Designing a nanobody against ParE

The target is the plasmid stabilization system protein ParE from Flavobacterium. Its site combines a helical surface, where acidic and hydrophobic side chains lie close together, with a short stretch of strand.

Target sequence: MKEFKLIISRKAENQIEEVFLNYNLISDKVADNFLIQLYNCFNSINKNPTIFQVFKTHFRQVPIKKYPYLVIYSIENKNTIIILSVFHTSRDPSKKLR

Starting nanobody: QVKLEESGGGLVQAGGSLRLSCAASERYPRYVDMAWFRQAPGAEREFVAVIEGDDGRAYYADSVKGRFTISRDNAKVTVYLQMNNLKREDTAVYFCAVLRLSGEYGVPEDYRYWGQGTQVTVSS

Modelled complex:
């Protein structure tokens, strides 16, 4: 089975940093566990990128365990996954891609 | 926004040692890699060393292997560069930087945050 190249967009990177720093104000352990769950999510996507819920035709979403965030991604070309956004589940769904 | 501030530069004789420090304004996540680059007058920025955030593994440019050591104090959000057996060719402004989550170590454009730099001058 061919492994996908995973690329994190500038937007998603900014969102991840913001979320991490906000949790870090509360607890180093909560912030670190957020990253653990986030990277577990990335690994799940890389293992089987086509099994998760489709959003707006060709975008897909995966919830992050124990945190109120979704990972929004797309599959580009035959073998590239682009992490587009890390989106808070209580926010306006129209902003998942903005 | 994370800010980086380098310190520890100065004038040193060839064969001497210096220790550079890079302090970050916030604790970095465990997956963030941090690096040192340097820039001599009239040259492009050159990769020096990187320390990986998750297991602390380090990689070095060939020109500094065996002489320089990068290290990290996760509790103090500080990265260090111990420079031993300094040579005239090591004279440069030294910058610390934070790698993007999907970047390559030797590519300056793949770094998200940069310090202002600290001057190292090696006299013969």
């Amino acid at each position: 089975m061919k492994e996908f190249k995973l690329i994190i967009s500038r937007k998603a990177e900014n969102q991840i940093e913001e979320v991490f720093l906000n949790y870090n104000l509360i607890s180093d352990k909560v912030a670190d566990n957020f990253l653990i769950q986030l990277y577990n999510c990335f690994n799940s996507i890389n293992k089987n990128p086509t099994i998760f819920q489709v959003f707006k035709t060709h975008f897909r979403q995966v919830p992050i365990k124990k945190y109120p965030y979704l990972v929004i991604y797309s599959i580009e070309n035959k073998n590239t996954i682009i992490i587009l956004s890390v989106f808070h589940t209580s926010r306006d769904p129209s902003k998942k891609l903005r | 926004q994370v800010k980086l501030e380098e310190s520890g530069g100065g004038l040193v004789q060839a064969g001497g040692s210096l220790r550079l420090s890079c302090a970050a304004s916030e604790r970095y996540p465990r997956y963030v890699d941090m690096a040192w680059f340097r820039q001599a007058p009239g040259a492009e920025r050159e990769f020096v060393a990187v320390i990986e955030g998750d297991d602390g593994r380090a990689y070095y440019a060939d020109s500094v292997k065996g002489r320089f050591t990068i290290s990290r104090d996760n509790a103090k959000v500080t990265v260090y560069l111990q420079m031993n057996n300094l040579k005239r060719e090591d004279t440069a402004v030294y910058f610390c930087a934070v790698l993007r989550l999907s970047g390559e170590y030797g590519v300056p454009e793949d770094y998200r945050y940069w310090g202002q730099g600290t001057q190292v001058t090696v006299s013969s």

All structures and outcomes here are computed rather than measured, each effect resting on how a structure prediction model rates the interface. Residues are numbered sequentially along each chain, without an antibody numbering scheme. Every round edits the incumbent, meaning the best binder so far.

At the start, the binder's CDR1 loop lies against target F20, L21, L35 and Y39 and forms salt bridges with target D28 and D32. Its CDR3 loop reaches from target I8 on the strand to target E13 and E17.

1. In your view, is Y31D with L101I a gain or a loss for binding? Prediction: seemingly a loss, so the incumbent stays. Binder Y31 in CDR1 rests against target L35 and Y39, and binder L101 in CDR3 against target I8, E13 and I16. The variant cannot be placed reliably. A charge beside hydrophobic residues may be costly, as may isoleucine's different branching, but the two effects are not separated.

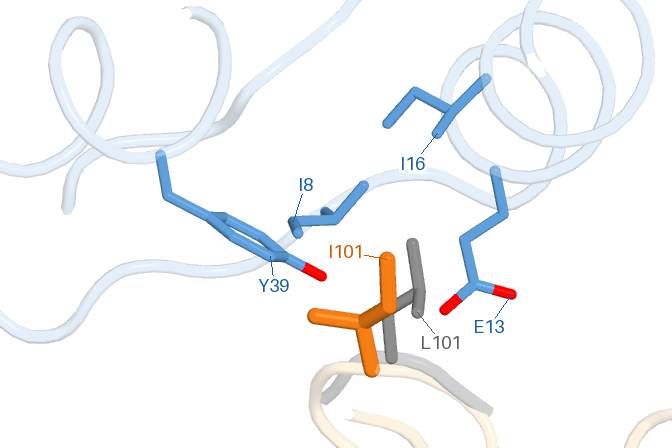
L101I is shown with target I8, E13, I16 and Y39, the old side chain in gray, the new one in orange and the target residues in blue. Here and below, any dashes link polar atoms that lie close in one sampled model; the text goes by what most predictions agree on, which may be fewer bonds.

2. Is binding enhanced by P29F with A58T? Prediction: yes, greatly, and this becomes the incumbent. In CDR1, P29 lay against target F20 and L35, whereas F29 only grazes target E17. Binder Y28 now meets target E17 and F20, binder Y31 trades target Y39 for F20, and binder Y113 stops packing against target E17. Removing proline may let the loop settle differently. Position 58 in CDR2 makes no lasting contact either way, though its edit cannot be ruled out as a contributor.

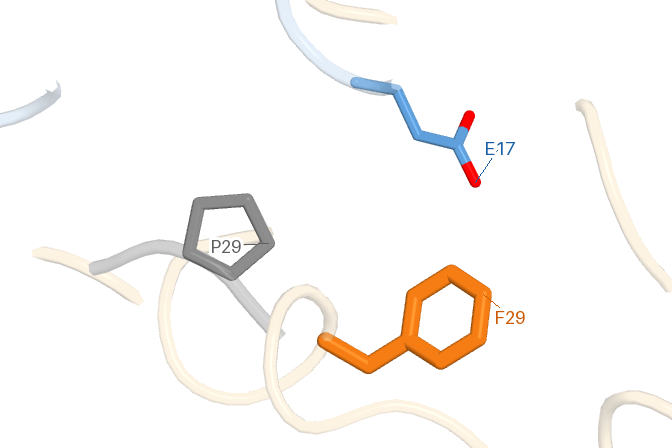
P29F is shown with target E17, the old binder overlaid on the new pose.

3. Would you expect R30Q with G56E to destabilise the complex? Prediction: no, stability likely stays about the same, and the incumbent is kept. Neither position, in CDR1 and CDR2 respectively, holds the target before or after, which may be why the shift in charge is tolerated. Binder R100 gains a hydrogen bond to the backbone of target I8, without evident benefit.

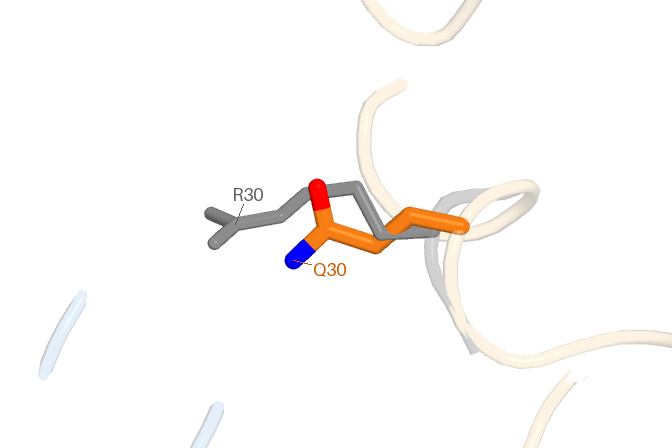
R30Q is shown with no target residue near enough to draw.

4. Which tag fits G53W: better, worse or tie? Prediction: better, and the edit is carried forward. The CDR2 glycine had no steady contact, but tryptophan reaches target Y39. Its broad ring plausibly helps by covering aromatic surface that glycine cannot reach. Binder Y113 also regains its packing against target E17.

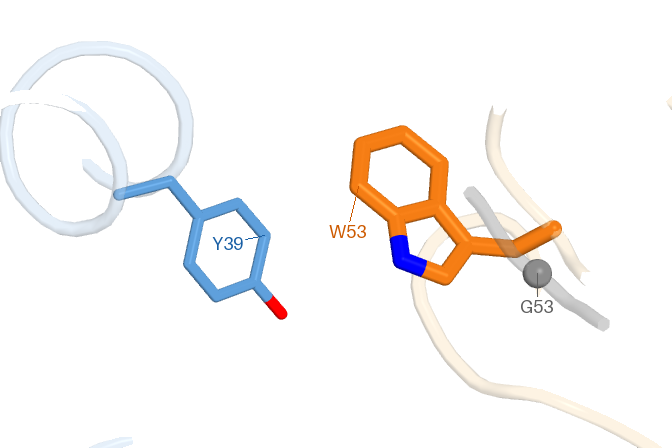
G53W is shown with target Y39.

5. If we make E26S, Y28P, R100F and L101K, do we lose affinity? Prediction: yes, affinity falls sharply, and the edits are dropped. In CDR1, E26 lay against target L21, and Y28 against target E17, F20 and L35. In CDR3, R100 and L101 both met target E13, with L101 also on target I8. No dependable pose emerges. Losing an aromatic ring and putting a charge where leucine sat are both plausible causes.

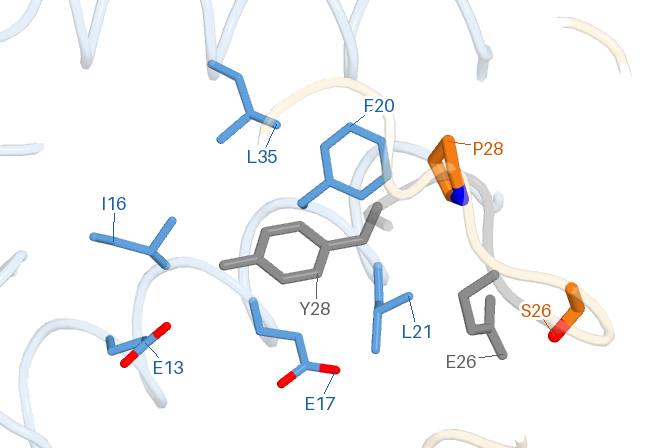
Y28P and E26S are overlaid on the earlier pose, with target E13, I16, E17, F20, L21 and L35.

6. How does M34I affect the thermodynamic favourability of binding? Prediction: it is essentially unaffected, so methionine stays. Neither side chain at this CDR1 position engages the target steadily, and exchanging one hydrophobic residue for another appears to leave the interface alone.

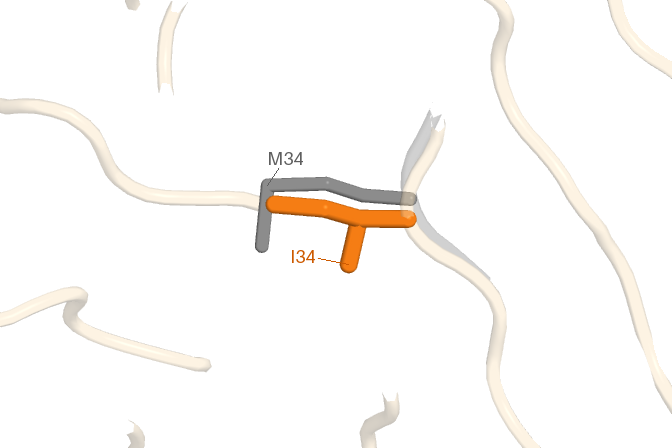
M34I is shown with no target residue in drawing range.

7. Would you call R27S with Y31I a gain or a loss? Prediction: seemingly a large loss, and the incumbent stands. In CDR1, S27 keeps the hydrogen bond to target N24 but gives up arginine's packing and its salt bridges to target D28 and D32. Binder I31 still meets target F20 and L35, but the hydrogen bonds to target D32 and Y39 disappear, and binder Y28 leaves target L35. New contacts, including a salt bridge from binder R30 to target D32, apparently cannot compensate.

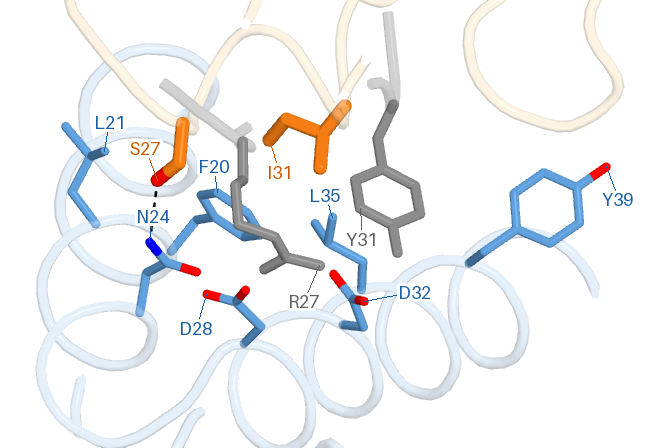
Y31I and R27S are shown with target F20, L21, N24, D28, D32, L35 and Y39.

8. Is binding enhanced by S102M? Prediction: no, it is diminished, and serine stays. In CDR3, S102 sits against target I7 and hydrogen-bonds to the backbone of target I8. Methionine lies against target L6 and I8 instead, without that bond. This suggests that the strand is better served by a small polar partner than by extra hydrophobic bulk.

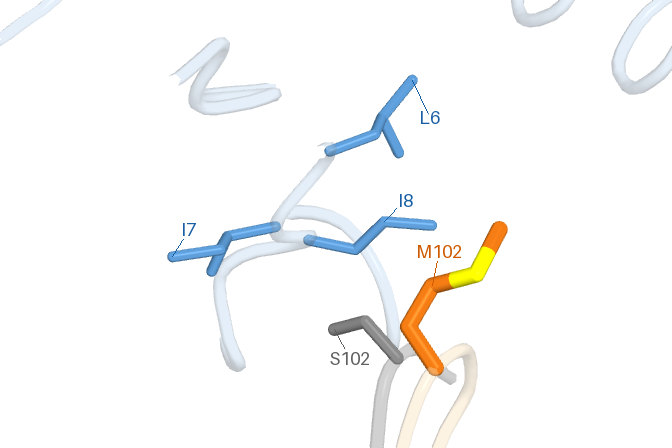
S102M is shown with target L6, I7 and I8.

9. Would you expect R30Q, D54S, P108E and E109S to destabilise the complex? Prediction: no, it is likely stabilised, and all four edits enter the incumbent. Binder positions 30, 54 and 108, one in each CDR, make no lasting contact before or after. In CDR3, S109 newly brushes target R10, while binder R27 gains a hydrogen bond to the backbone of target D28. These small changes do not clearly explain the gain, and no single edit can claim it.

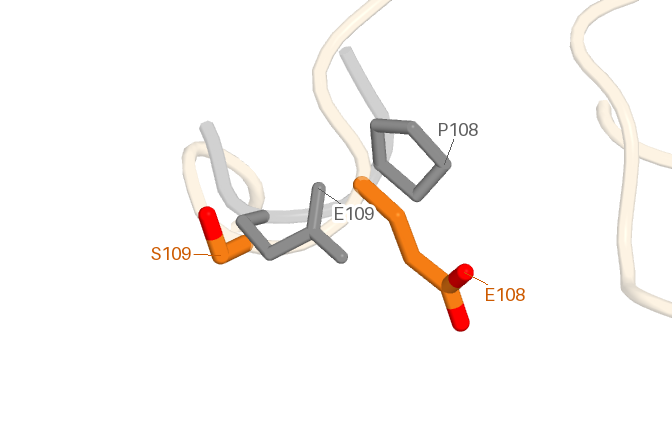
E109S and P108E are shown with no target residue near enough to draw.

10. Are F29Y, L99D, S102A and R112N together better, worse or a tie? Prediction: far worse, so none is kept. The variant has no trustworthy pose. Binder F29 and L99 had only light contacts, but in CDR3, S102 bonded to the target strand, and R112 formed salt bridges with target E13 and E17 and a hydrogen bond with target N14. Removing that positive charge while adding an aspartate nearby probably suits this acidic patch poorly.

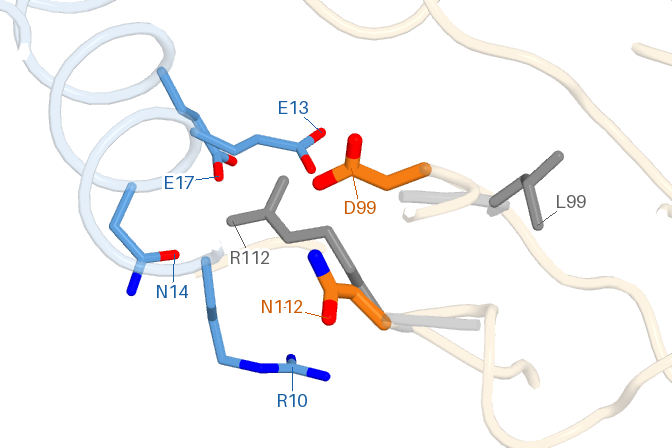
R112N and L99D are overlaid on the earlier pose, with target R10, E13, N14 and E17.

11. If we make Y28W, F29H, S102D and R112T, do we lose affinity? Prediction: yes, a great deal, and the incumbent remains. With no reliable placement, only the old contacts offer clues. Threonine cannot replace the salt bridges of binder R112, aspartate may be unwelcome beside target I7 and I8, and tryptophan may crowd the space that binder Y28 fills against target F20 and L35.

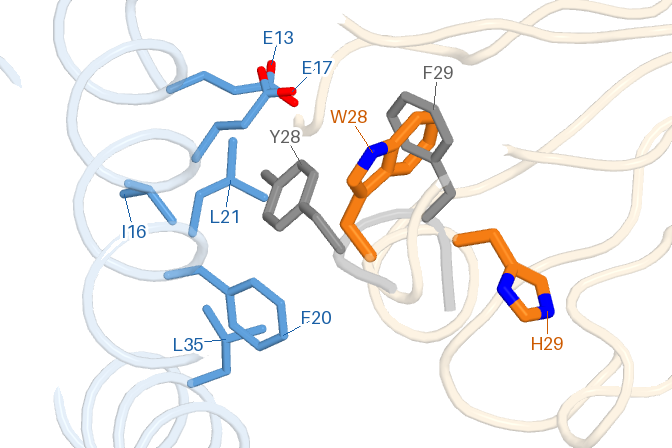
Y28W and F29H are overlaid on the earlier pose, with target E13, I16, E17, F20, L21 and L35.

12. How do V32N and D55E affect the favourability of binding? Prediction: it hardly moves, and neither is adopted. In CDR1, N32 skims target E13, where valine had no steady contact, and position 55 in CDR2 stays unengaged. Packing of binder R27 against target F20 and of binder Y113 against target E17 is lost, at little apparent net cost.

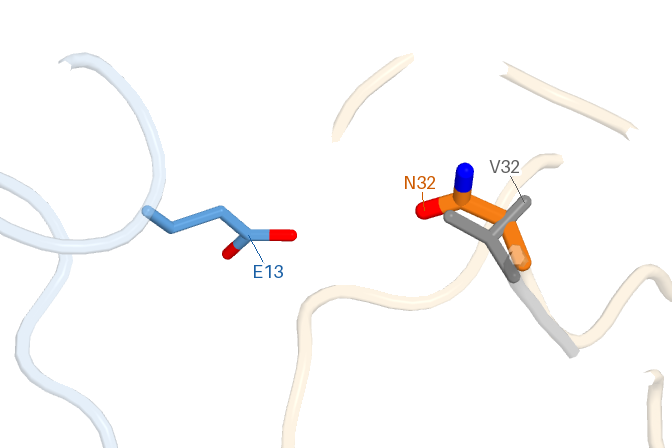
V32N is shown with target E13.

13. Do you judge R27W, L99I, R112V and Y113W a gain or a loss? Prediction: seemingly a heavy loss, and the edits are discarded. No convincing pose is found. Binder R27 in CDR1 and R112 in CDR3 each paired with two acidic target residues, and binder Y113 hydrogen-bonded to target E17. Uncharged replacements cannot preserve those salt bridges, which is a likely cause, although the four edits are not tested apart.

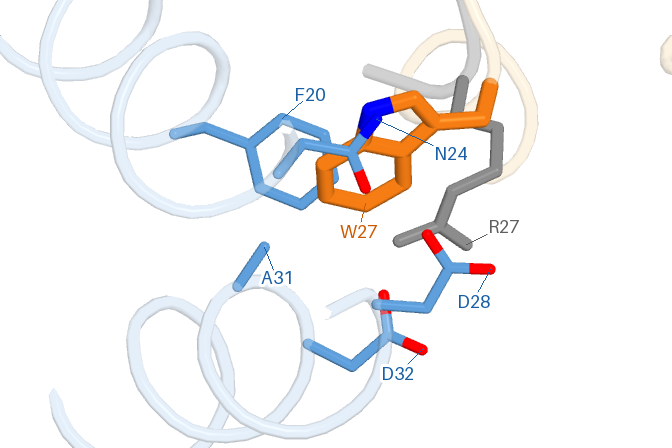
R27W is overlaid on the earlier pose, with target F20, N24, D28, A31 and D32.

14. Is binding enhanced by V32N with E104D? Prediction: no, it is essentially unaltered, and the incumbent holds. Binder N32 again grazes target E13 as binder R27 leaves target F20. In CDR3, shortening E104 removes a faint contact with target K5, which seems to contribute little.

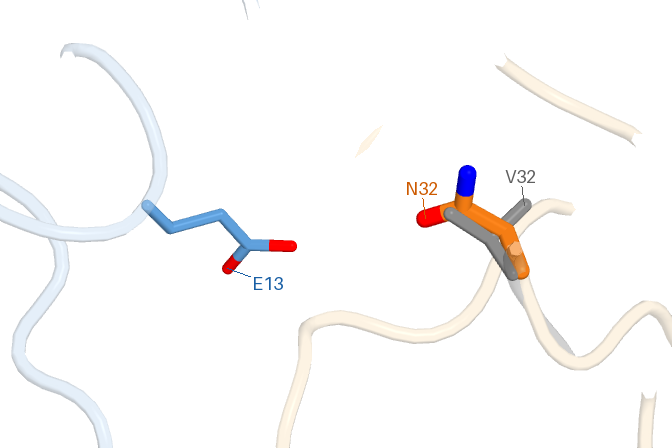
V32N appears beside target E13.

15. Would you expect R27K, F29I, S102G and Y113D to destabilise the complex? Prediction: yes, likely severely, so the incumbent is unchanged. The variant cannot be positioned with confidence. Lysine keeps the charge at binder position 27 but may not reproduce arginine's bonds to target N24, D28 and D32. In CDR3, G102 lacks serine's hydroxyl, and D113 could repel target E17. Any of these might contribute.

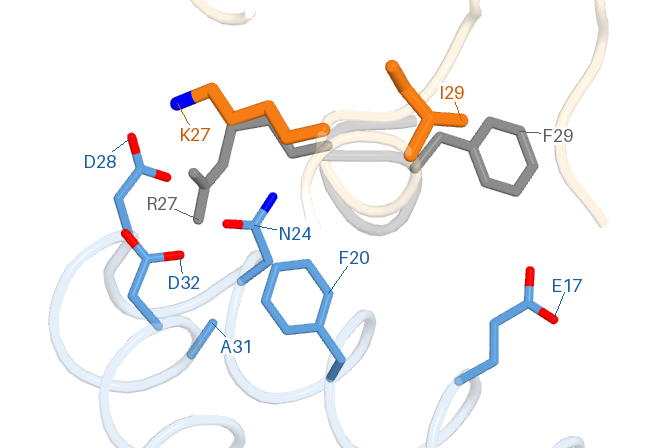
R27K and F29I are overlaid on the earlier pose, with target E17, F20, N24, D28, A31 and D32.

16. Which tag suits E104D with Y105I: better, worse or tie? Prediction: a tie, and neither edit is retained. The light touch of binder E104 on target K5 vanishes again, while binder position 105 has no steady partner with either residue. This part of CDR3 appears peripheral to the interface.

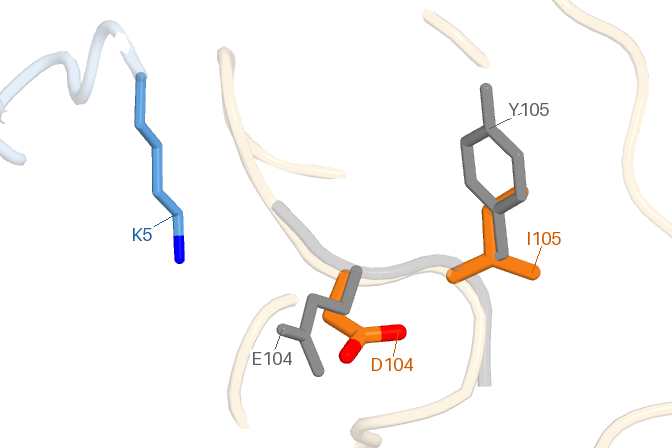
E104D and Y105I are shown with target K5.

17. If we make V32N alone, do we lose affinity? Prediction: no, affinity is kept, but without a gain valine stays. As in rounds 12 and 14, binder N32 brushes target E13 and binder R27 loses its packing against target F20. The edit looks neutral by itself, so it probably masked no effect of its earlier companions.

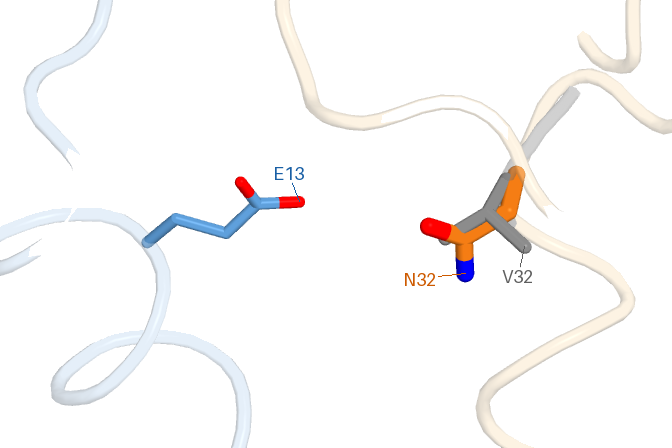
V32N is drawn with target E13.

18. How does R27F affect the thermodynamic favourability of binding? Prediction: it drops steeply, and arginine stays. No reliable pose remains. Phenylalanine might cover target F20, but its ring offers neither salt bridges to target D28 and D32 nor a hydrogen bond to target N24. This single edit isolates the importance of the CDR1 arginine, and agrees with the losses in variants carrying serine, tryptophan or lysine there.

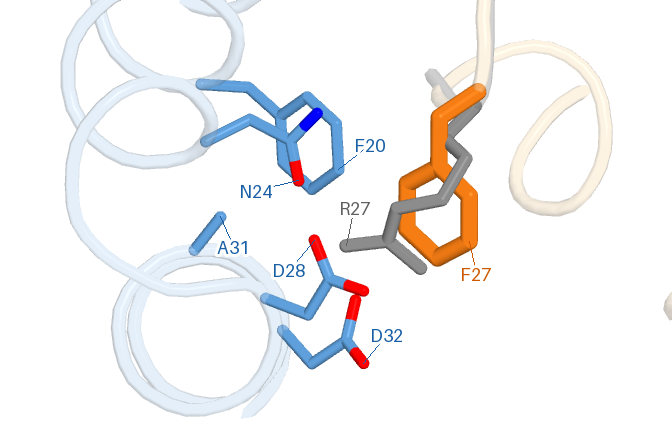
R27F is overlaid on the earlier pose, with target F20, N24, D28, A31 and D32.

19. In your view, is R100H a gain or a loss? Prediction: seemingly a wash, so the incumbent stays. In CDR3, R100 hydrogen-bonds to the backbone of target I8 but sits near the like charge of target R10. Histidine instead rests against target R10 and bonds to target E13, while binder Y28 picks up target I16. The lost and gained interactions may roughly cancel.

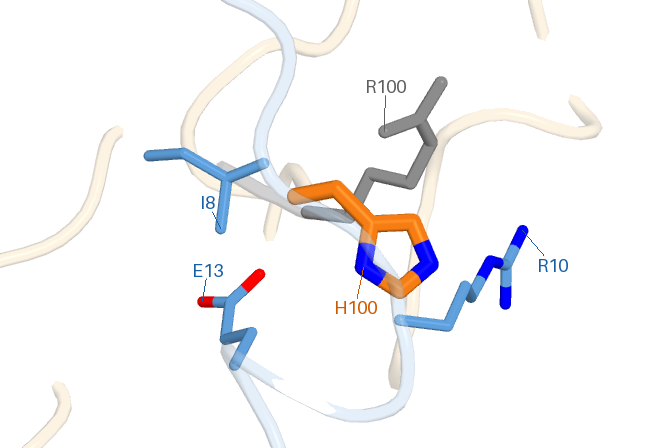
R100H is shown with target I8, R10 and E13.

The best design overall is the incumbent from round 9, carrying P29F, R30Q, G53W, D54S, A58T, P108E and E109S. It is predicted to bind far better than the start, with moderate confidence in its modelled interface.

Final sequence: QVKLEESGGGLVQAGGSLRLSCAASERYFQYVDMAWFRQAPGAEREFVAVIEWSDGRTYYADSVKGRFTISRDNAKVTVYLQMNNLKREDTAVYFCAVLRLSGEYGVESDYRYWGQGTQVTVSS

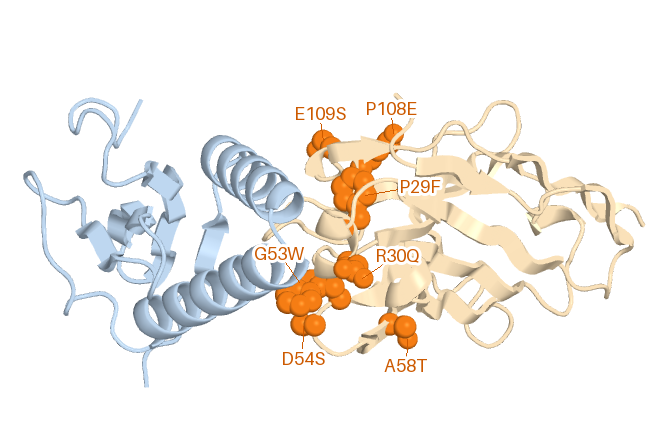
The whole final complex is shown with the target in pale blue, the binder in pale orange and the side chains that differ from the start as orange spheres.

For this target, the predictions favour a binder that meets both acidic patches with arginine. Binder R27 pairs with target D28 and D32, and binder R112 with target E13 and E17, supported by a hydrogen bond from binder Y113. The case for R27 is the firmest, since R112 and Y113 change only alongside other edits.

The predictions also favour aromatic side chains at binder positions 28 and 31 over target F20 and L35, and tryptophan at binder position 53 against target Y39. Along the target strand, they favour hydrophobic leucine at binder position 101 and small, hydrogen-bonding serine at 102. Replacing binder P29 may help CDR1 settle, while binder positions 32, 34, 100, 104 and 105 tolerate at least some change. The edits to avoid are those that strip the salt bridges, trade the hydrogen bond to the strand for bulk or, more tentatively, put charges against hydrophobic surface.